# Binder design notes: a helical, charge-flanked face of a MerR-type HTH domain

The binder covers a mostly helical face of the target, where an exposed aromatic side chain sits among basic and acidic ones. The target is a bacterial HTH merR-type domain-containing protein; MerR-family proteins are typically DNA-binding transcription regulators. The binder is a 75-residue minibinder. Structures and binding outcomes alike are predictions, computed from modeled complexes of target and binder, not measurements.

Target sequence: MQIGELARTTSTKVETIRFYEKIGLLPEPGRTAGNYRDYGAAHLARLSFIRRARDLGFTLDQVRELLALSDDRTRSCSAVDSVARAHLAQIDQKIADLRALRRELDEVIGQCSQGAISDCRIIEALGPSSHARH

Starting binder sequence: QDKEEIADFFFELLDEMLDGGESDDDIEEFLYLLLEAGIDEADILRAAARRFGRDGPKARRIFRALNRVFARRRQ

The two are predicted to dock like this:
Amino acid sequence: MQIGELARTTSTKVETIRFYEKIGLLPEPGRTAGNYRDYGAAHLARLSFIRRARDLGFTLDQVRELLALSDDRTRSCSAVDSVARAHLAQIDQKIADLRALRRELDEVIGQCSQGAISDCRIIEALGPSSHARH
Amino acid sequence: QDKEEIADFFFELLDEMLDGGESDDDIEEFLYLLLEAGIDEADILRAAARRFGRDGPKARRIFRALNRVFARRRQ
Repeated sequence: MQIGELARTTSTKVETIRFYEKIGLLPEPGRTAGNYRDYGAAHLARLSFIRRARDLGFTLDQVRELLALSDDRTRSCSAVDSVARAHLAQIDQKIADLRALRRELDEVIGQCSQGAISDCRIIEALGPSSHARH
Repeated sequence: QDKEEIADFFFELLDEMLDGGESDDDIEEFLYLLLEAGIDEADILRAAARRFGRDGPKARRIFRALNRVFARRRQ
């Protein structure tokens, strides 16, 4: 597939894909007869992983480390296990945070479903100044 | 060295995004990548002024976007 389809499929800007190639997160693709970048299933899988990790708040360096573990088959199992466990702990914390947010929304929705529209505080609870999550 | 080459390539891509009419949010997201790659605010400001002119519309867009990135990081 060409870069435009890869970008659409992964919801990643073309410029970001080209930057990931430049910094080595994504391997360089083959070329078509017309000299266009030609991406395969491996590029799609790798970029999809990068996109998901970034959406969950992993830093660029953390993503690089995870990809390096997959790329370097000479590493010992214990070294891979230590790094993988650290990232799992980070993932568990993000899951806990999302569950807490879900409970807050559930409570707000419950309050709205029992009252008039004037009693609904979902917009206030989700407003820019209600809670800082960043 | 490698950091300079990456920075030069990044600004080439950023120029293409600005010409392509990408949203301010997309420009901010891309600037965030550059900061994470280790190119600091001062270097971004200097490179934008050098490449697009300090008072040029592209440079002003980058300056506004960068200010929004740093305001967001303080939250």

In the starting model, binder helices 1 and 2 gripped target F19 with F10, L13, F30, L33 and A37. Around that center, binder E16 paired with target R18, binder E22 and D26 with target K13, and binder E36 with target R54. Binder F9 lay against target R18 and K22, and binder M17 against target E15. This design was the first baseline.

## 1. F to W at position 30

Binder F30, on helix 2, packed against target E15 and F19. The substitution kept an aromatic ring but enlarged it. The calculation neither favored nor disfavored it, so the baseline stayed as it was. W30 touched target E15 and T16 instead, giving up F19. Keeping an aromatic side chain probably offset that change of neighbors.

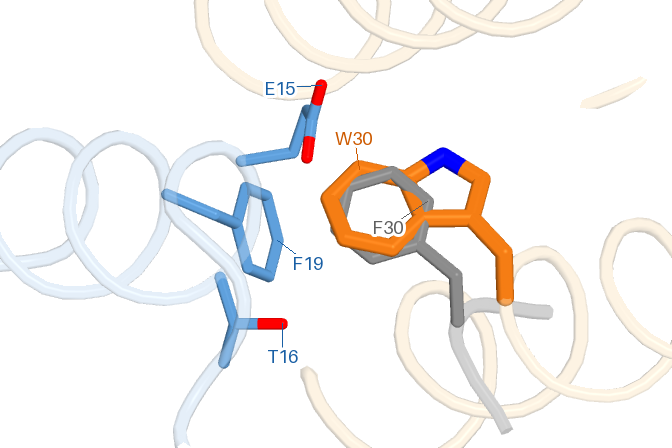
F to W at position 30 of the binder, with the old side chain in gray, the new one in orange and target residues E15, T16 and F19 in blue. Throughout, dashed lines are the polar contacts of just the one model drawn; the description keeps to bonds found in a majority of the models.

## 2. E to Q at position 16

Binder E16, on helix 1, formed a salt bridge with target R18, though it also sat near the like-charged target E15. Glutamine is similar in size but neutral. The variant was strongly disfavored by the calculation and was not kept. The model gave no dependable placement for Q16, so its contacts cannot be read. The likely reason is the lost negative charge opposite R18.

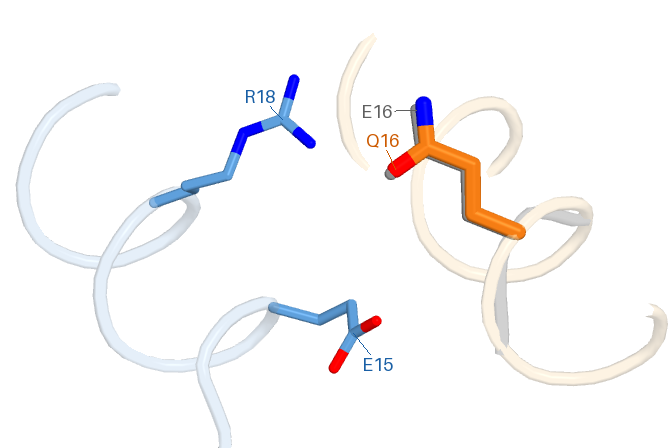
E to Q at position 16 of the binder, laid onto the earlier design's pose, with target E15 and R18.

## 3. E to R at position 16, L to Q at position 33, Q to L at position 75

This variant combined three substitutions. Binder E16 paired with target R18; binder L33, on helix 2, packed against target T16, F19 and L60; binder Q75, in the terminal loop, only grazed target H134. The calculation strongly disfavored the combination, and the baseline was unchanged. None of the new side chains was placed reliably. A positive charge near R18 and a polar group in place of L33 may both have hurt, but the trial cannot separate them.

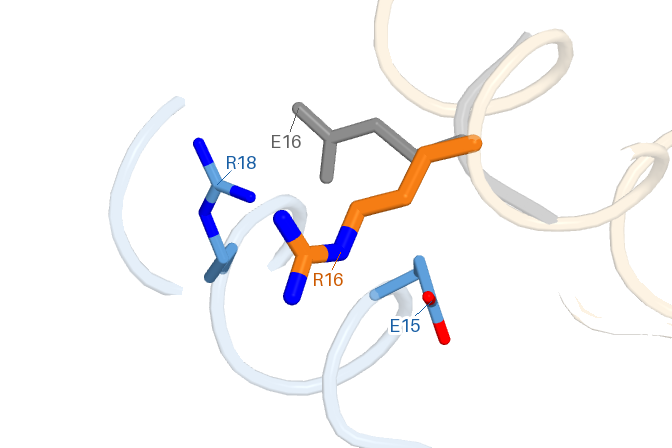
E to R at position 16 of the binder, laid onto the earlier design's pose, with target E15 and R18.

## 4. I to L at position 6

Binder I6, near the start of helix 1, made only marginal contact with target F19 and K22. Leucine has the same atoms in a differently branched side chain. The calculation favored this variant, and L6 was carried forward in the new baseline. L6 now packed against target K22, plausibly because its shape let it lie along the nonpolar part of the lysine chain.

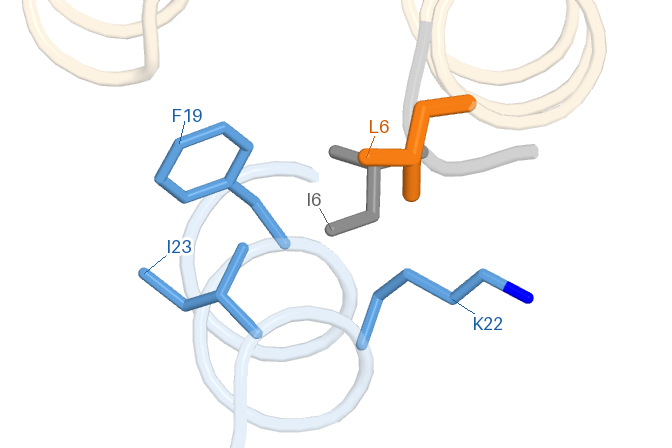
I to L at position 6 of the binder, with target F19, K22 and I23.

## 5. F to M at position 30

Position 30 was revisited on the L6 baseline, where binder F30 still touched target E15 and F19. Methionine is nonpolar but flexible, with no ring. The variant was disfavored by the calculation, so F30 stayed. M30 kept E15 but lost F19, while binder L6 shifted from target K22 to F19 and I23. Loss of the aromatic ring is the likeliest cause.

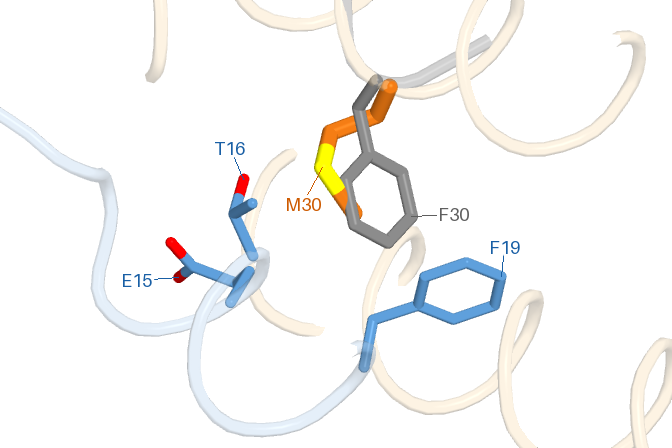
F to M at position 30 of the binder, with target E15, T16 and F19.

## 6. E to I at position 22

Binder E22, in the loop between the helices, formed a salt bridge with target K13 and lay near target E15. Isoleucine is nonpolar and uncharged. The calculation came down heavily against the change, and E22 was retained. I22 made no lasting contact with the target, and binder F30 and L34 both lost their contact with F19. The missing negative charge opposite K13 probably mattered most.

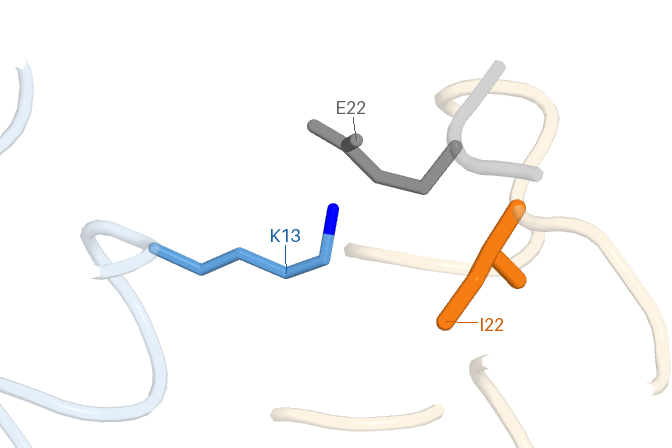
E to I at position 22 of the binder, with target K13.

## 7. M to Y at position 17

Binder M17, on helix 1, packed against target E15. Tyrosine is bulkier and more rigid, and carries a hydroxyl group. This variant, too, was strongly disfavored by the calculation, leaving the baseline as it stood. Y17 had no trustworthy placement, so there are no contacts to explain the result. Poor accommodation of the larger side chain is possible, but unproven.

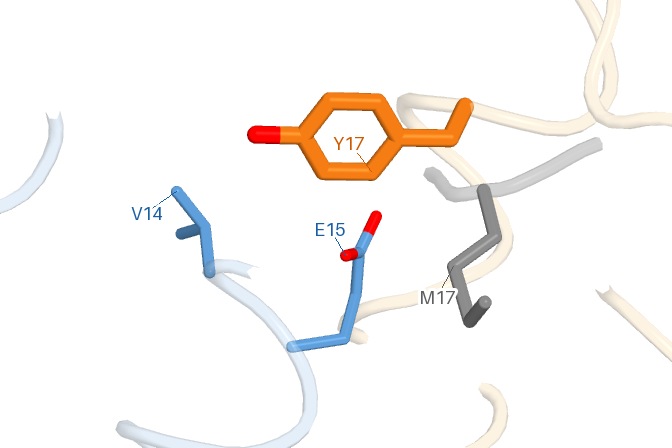
M to Y at position 17 of the binder, with target V14 and E15.

## 8. F to M at position 10

In the baseline, binder F10, on helix 1, packed against target F19, K22 and I23. Methionine keeps the nonpolar character without the ring. The substitution was disfavored by the calculation, and F10 remained. M10 held only F19. Binder L6 moved from K22 to I23, and binder F30 and L34 lost F19. The flexible chain was probably a poorer filler of this space than the broad aromatic ring.

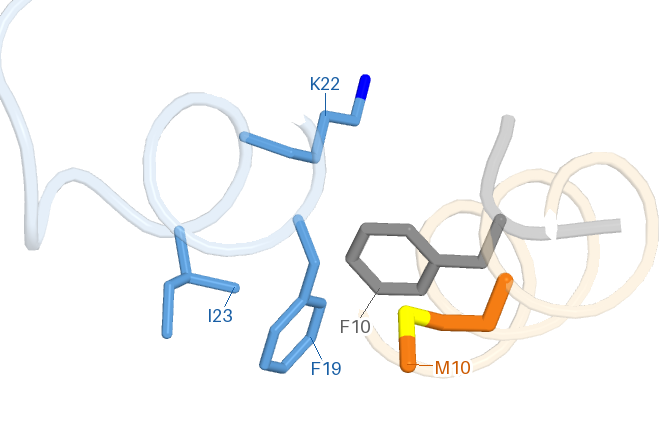
F to M at position 10 of the binder, with target F19, K22 and I23.

## 9. L to R at position 13

Binder L13, on helix 1, packed against target E15, R18 and F19. Arginine is longer and positively charged. The calculation disfavored the variant, and L13 was kept. R13 still touched E15 and R18 but lost F19, and its charge now sat close to that of R18. This repulsion is a likely cause; a new salt bridge between binder E5 and target K22 did not make up for it.

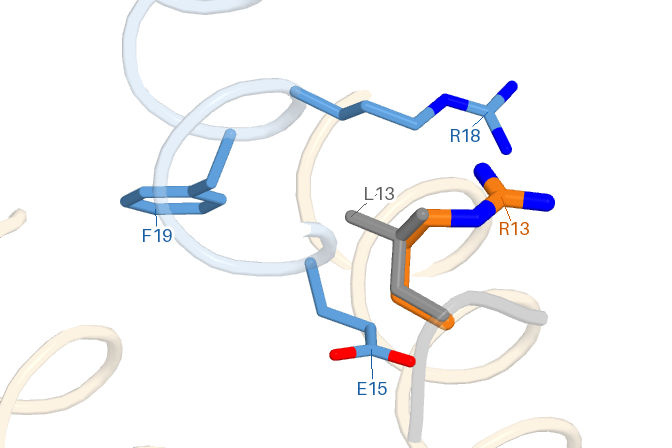
L to R at position 13 of the binder, with target E15, R18 and F19.

## 10. D to Q at position 26

Binder D26, at the start of helix 2, packed against target K13 and formed a salt bridge with it. Glutamine is longer and neutral. The variant was disfavored by the calculation and set aside. Q26 had only a glancing contact with K13, in keeping with the loss of charge attraction.

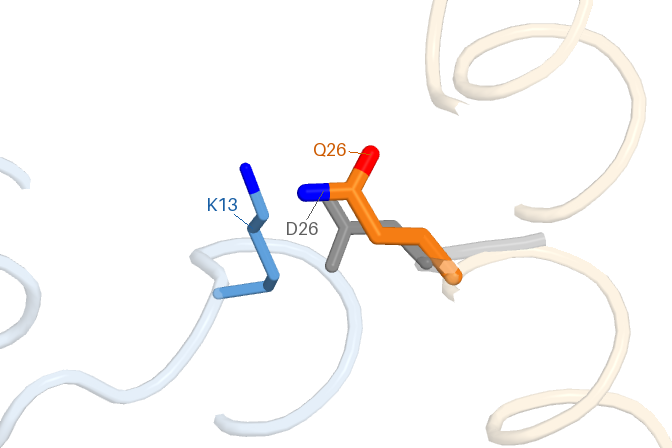
D to Q at position 26 of the binder, with target K13.

## 11. Y to T at position 32

Binder Y32, on helix 2, made a marginal contact with target R54. Threonine is much smaller and has no ring. The calculation favored this variant, so T32 joined L6 in the baseline. T32 itself had no steady contact with the target. The contacts do not explain the gain.

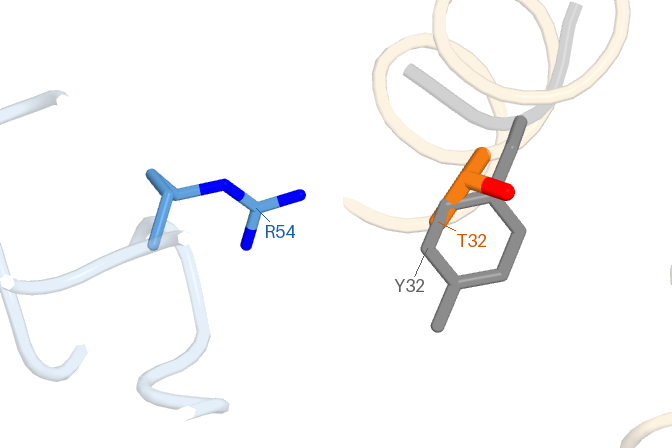
Y to T at position 32 of the binder, with target R54.

## 12. F to M at position 30

The earlier substitution was repeated on the baseline carrying L6 and T32. Binder F30 again packed against target E15 and F19. This time the calculation disfavored methionine strongly, and F30 stayed. M30 kept only E15, and binder F10 lost its contacts with target K22 and I23. The missing ring remains the simplest explanation.

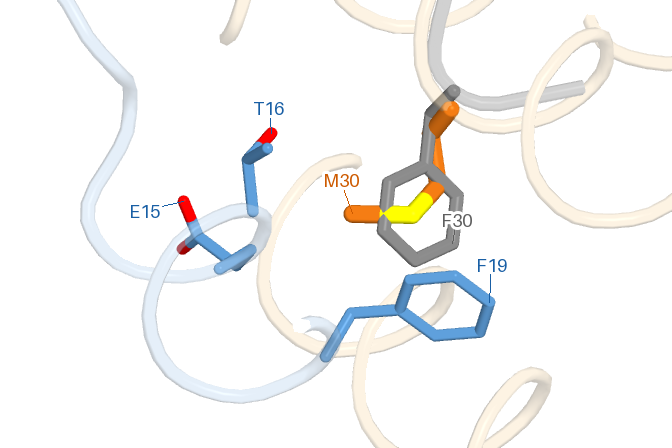
F to M at position 30 of the binder, on the T32 baseline, with target E15, T16 and F19.

## 13. L to G at position 34

Binder L34, on helix 2, packed against target F19. Glycine removes the side chain entirely and tends to loosen a helix. The variant was strongly disfavored by the calculation, so L34 was kept. The modeled interface around G34 was not reliable. Lost nonpolar contact, a less stable helix, or both could be responsible.

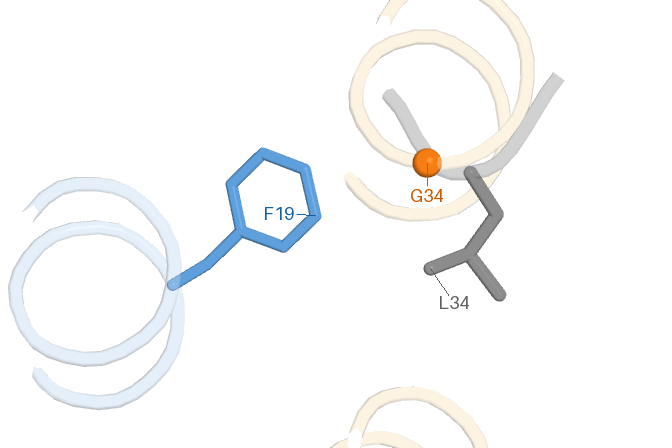
L to G at position 34 of the binder, laid onto the earlier design's pose, with target F19.

## 14. F to M at position 30, L to M at position 31, G to D at position 56

Here binder F30 packed against target E15 and F19, while binder L31 and G56 had no steady contact with the target. The calculation strongly disfavored the three substitutions together, and none was adopted. M30 touched E15, T16 and F19, so its own contacts do not account for the result. Binder D26 lost its packing against target K13, but the share of each change is unknown.

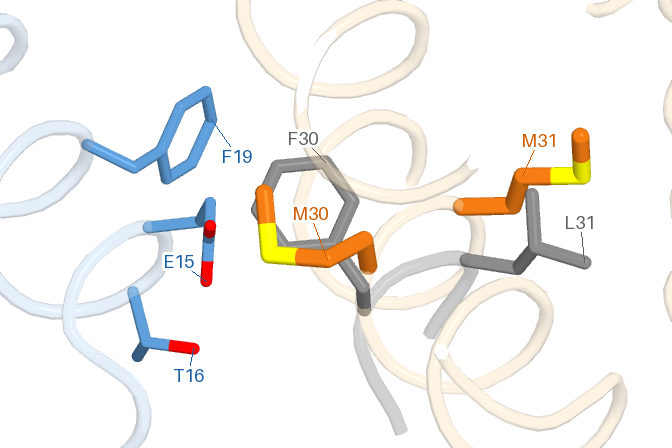
F to M at position 30 and L to M at position 31 of the binder, with target E15, T16 and F19.

## 15. M to K at position 17

Binder M17 packed against target E15, an acidic residue that a lysine could pair with. The variant was nevertheless strongly disfavored by the calculation, and M17 stayed. K17 did form the salt bridge with E15 and still packed against it. Elsewhere, binder F10 lost K22 and I23, and binder L13 lost F19. The gain in charge pairing evidently did not outweigh the disturbance, whose origin the contacts leave open.

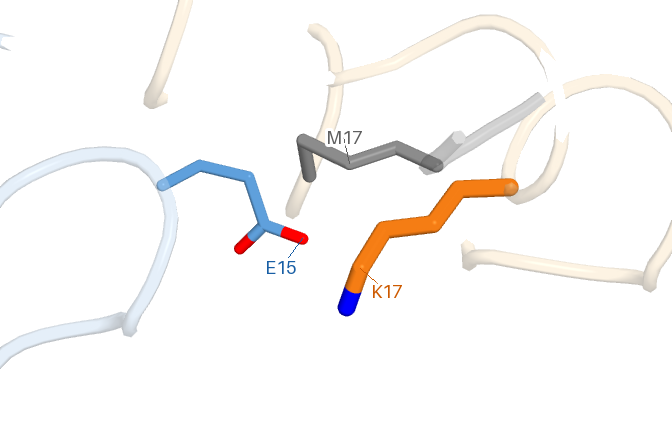
M to K at position 17 of the binder, with the old binder laid onto the new pose and target E15 shown.

## 16. F to Y at position 10, E to D at position 22, F to I at position 30

Binder F10 packed against target F19, K22 and I23; binder E22 paired with target K13; binder F30 touched target E15 and F19. The combined variant was strongly disfavored by the calculation, so all three residues stayed. No new side chain was placed with confidence. Losing the ring at position 30 may have contributed, but the trial isolates nothing.

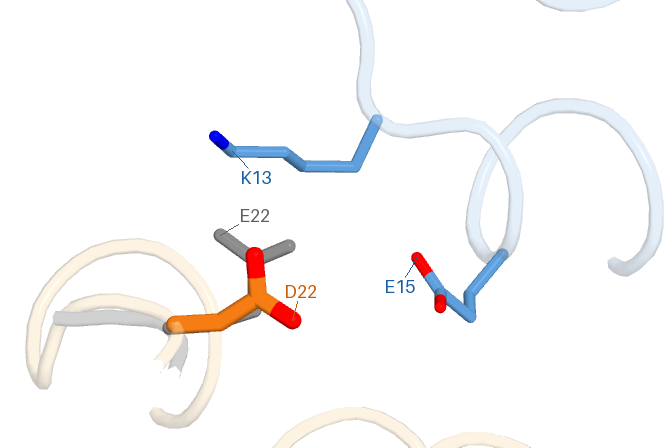
E to D at position 22 of the binder, laid onto the earlier design's pose, with target K13 and E15.

## 17. G to K at position 20, E to D at position 22, L to G at position 34

Binder G20, on helix 1, had no steady contact with the target; binder E22 paired with target K13; binder L34 packed against target F19. The calculation favored this combination, and all three substitutions entered the baseline. K20 formed a salt bridge with target E15, despite lying near K13, and D22 kept the salt bridge with K13. G34 barely reached F19. Binder E5 now paired with target K22, while L6 packed against F19 and I23. The added charge pairing may have helped, but credit cannot be assigned to any one change.

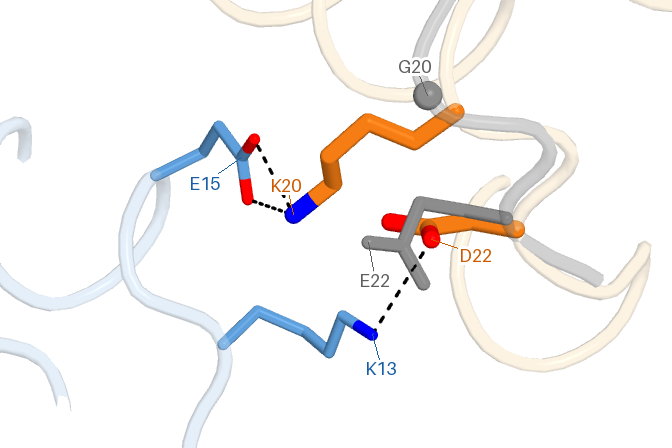
G to K at position 20 and E to D at position 22 of the binder, with target K13 and E15.

## The resulting design

The last baseline was the best design overall, and the calculation favored it strongly over the starting one. It carried L6, K20, D22, T32 and G34.

Final binder sequence: QDKEELADFFFELLDEMLDKGDSDDDIEEFLTLGLEAGIDEADILRAAARRFGRDGPKARRIFRALNRVFARRRQ

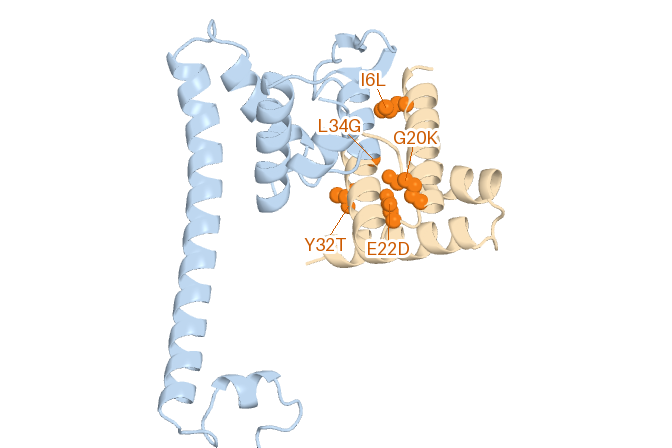
The whole final complex, with the target in pale blue, the binder in pale orange and the side chains that differ from the start as orange spheres.

## What this target wants from a binder

The predictions favor a nonpolar, largely aromatic center over target F19, ringed by charges that complement the target's own. Phenylalanine suited binder position 10 better than methionine. Position 30 called for an aromatic ring: tryptophan matched phenylalanine, while methionine was disfavored every time it appeared. Leucine suited position 13, where arginine met target R18, and it was favored over isoleucine at position 6.

Acidic side chains belonged opposite the basic residues: glutamate at position 16 facing R18, and aspartate at position 26 facing K13. Position 22 also needed an acid for K13; glutamate and aspartate both appeared in favored designs, but they were never compared alone. Neutral replacements at these three positions were disfavored.

Position 17 favored methionine over tyrosine and lysine, a warning that a new salt bridge with target E15 is not enough by itself. Threonine was favored over tyrosine at position 32, for reasons the contacts do not show. Lysine at position 20 and glycine at position 34 remain uncertain: they were favored only together with D22, and glycine at 34 alone was strongly disfavored.

What the predictions advise against is removing acids that face K13 or R18, placing positive charge beside R18, and trading the rings near F19 for flexible chains.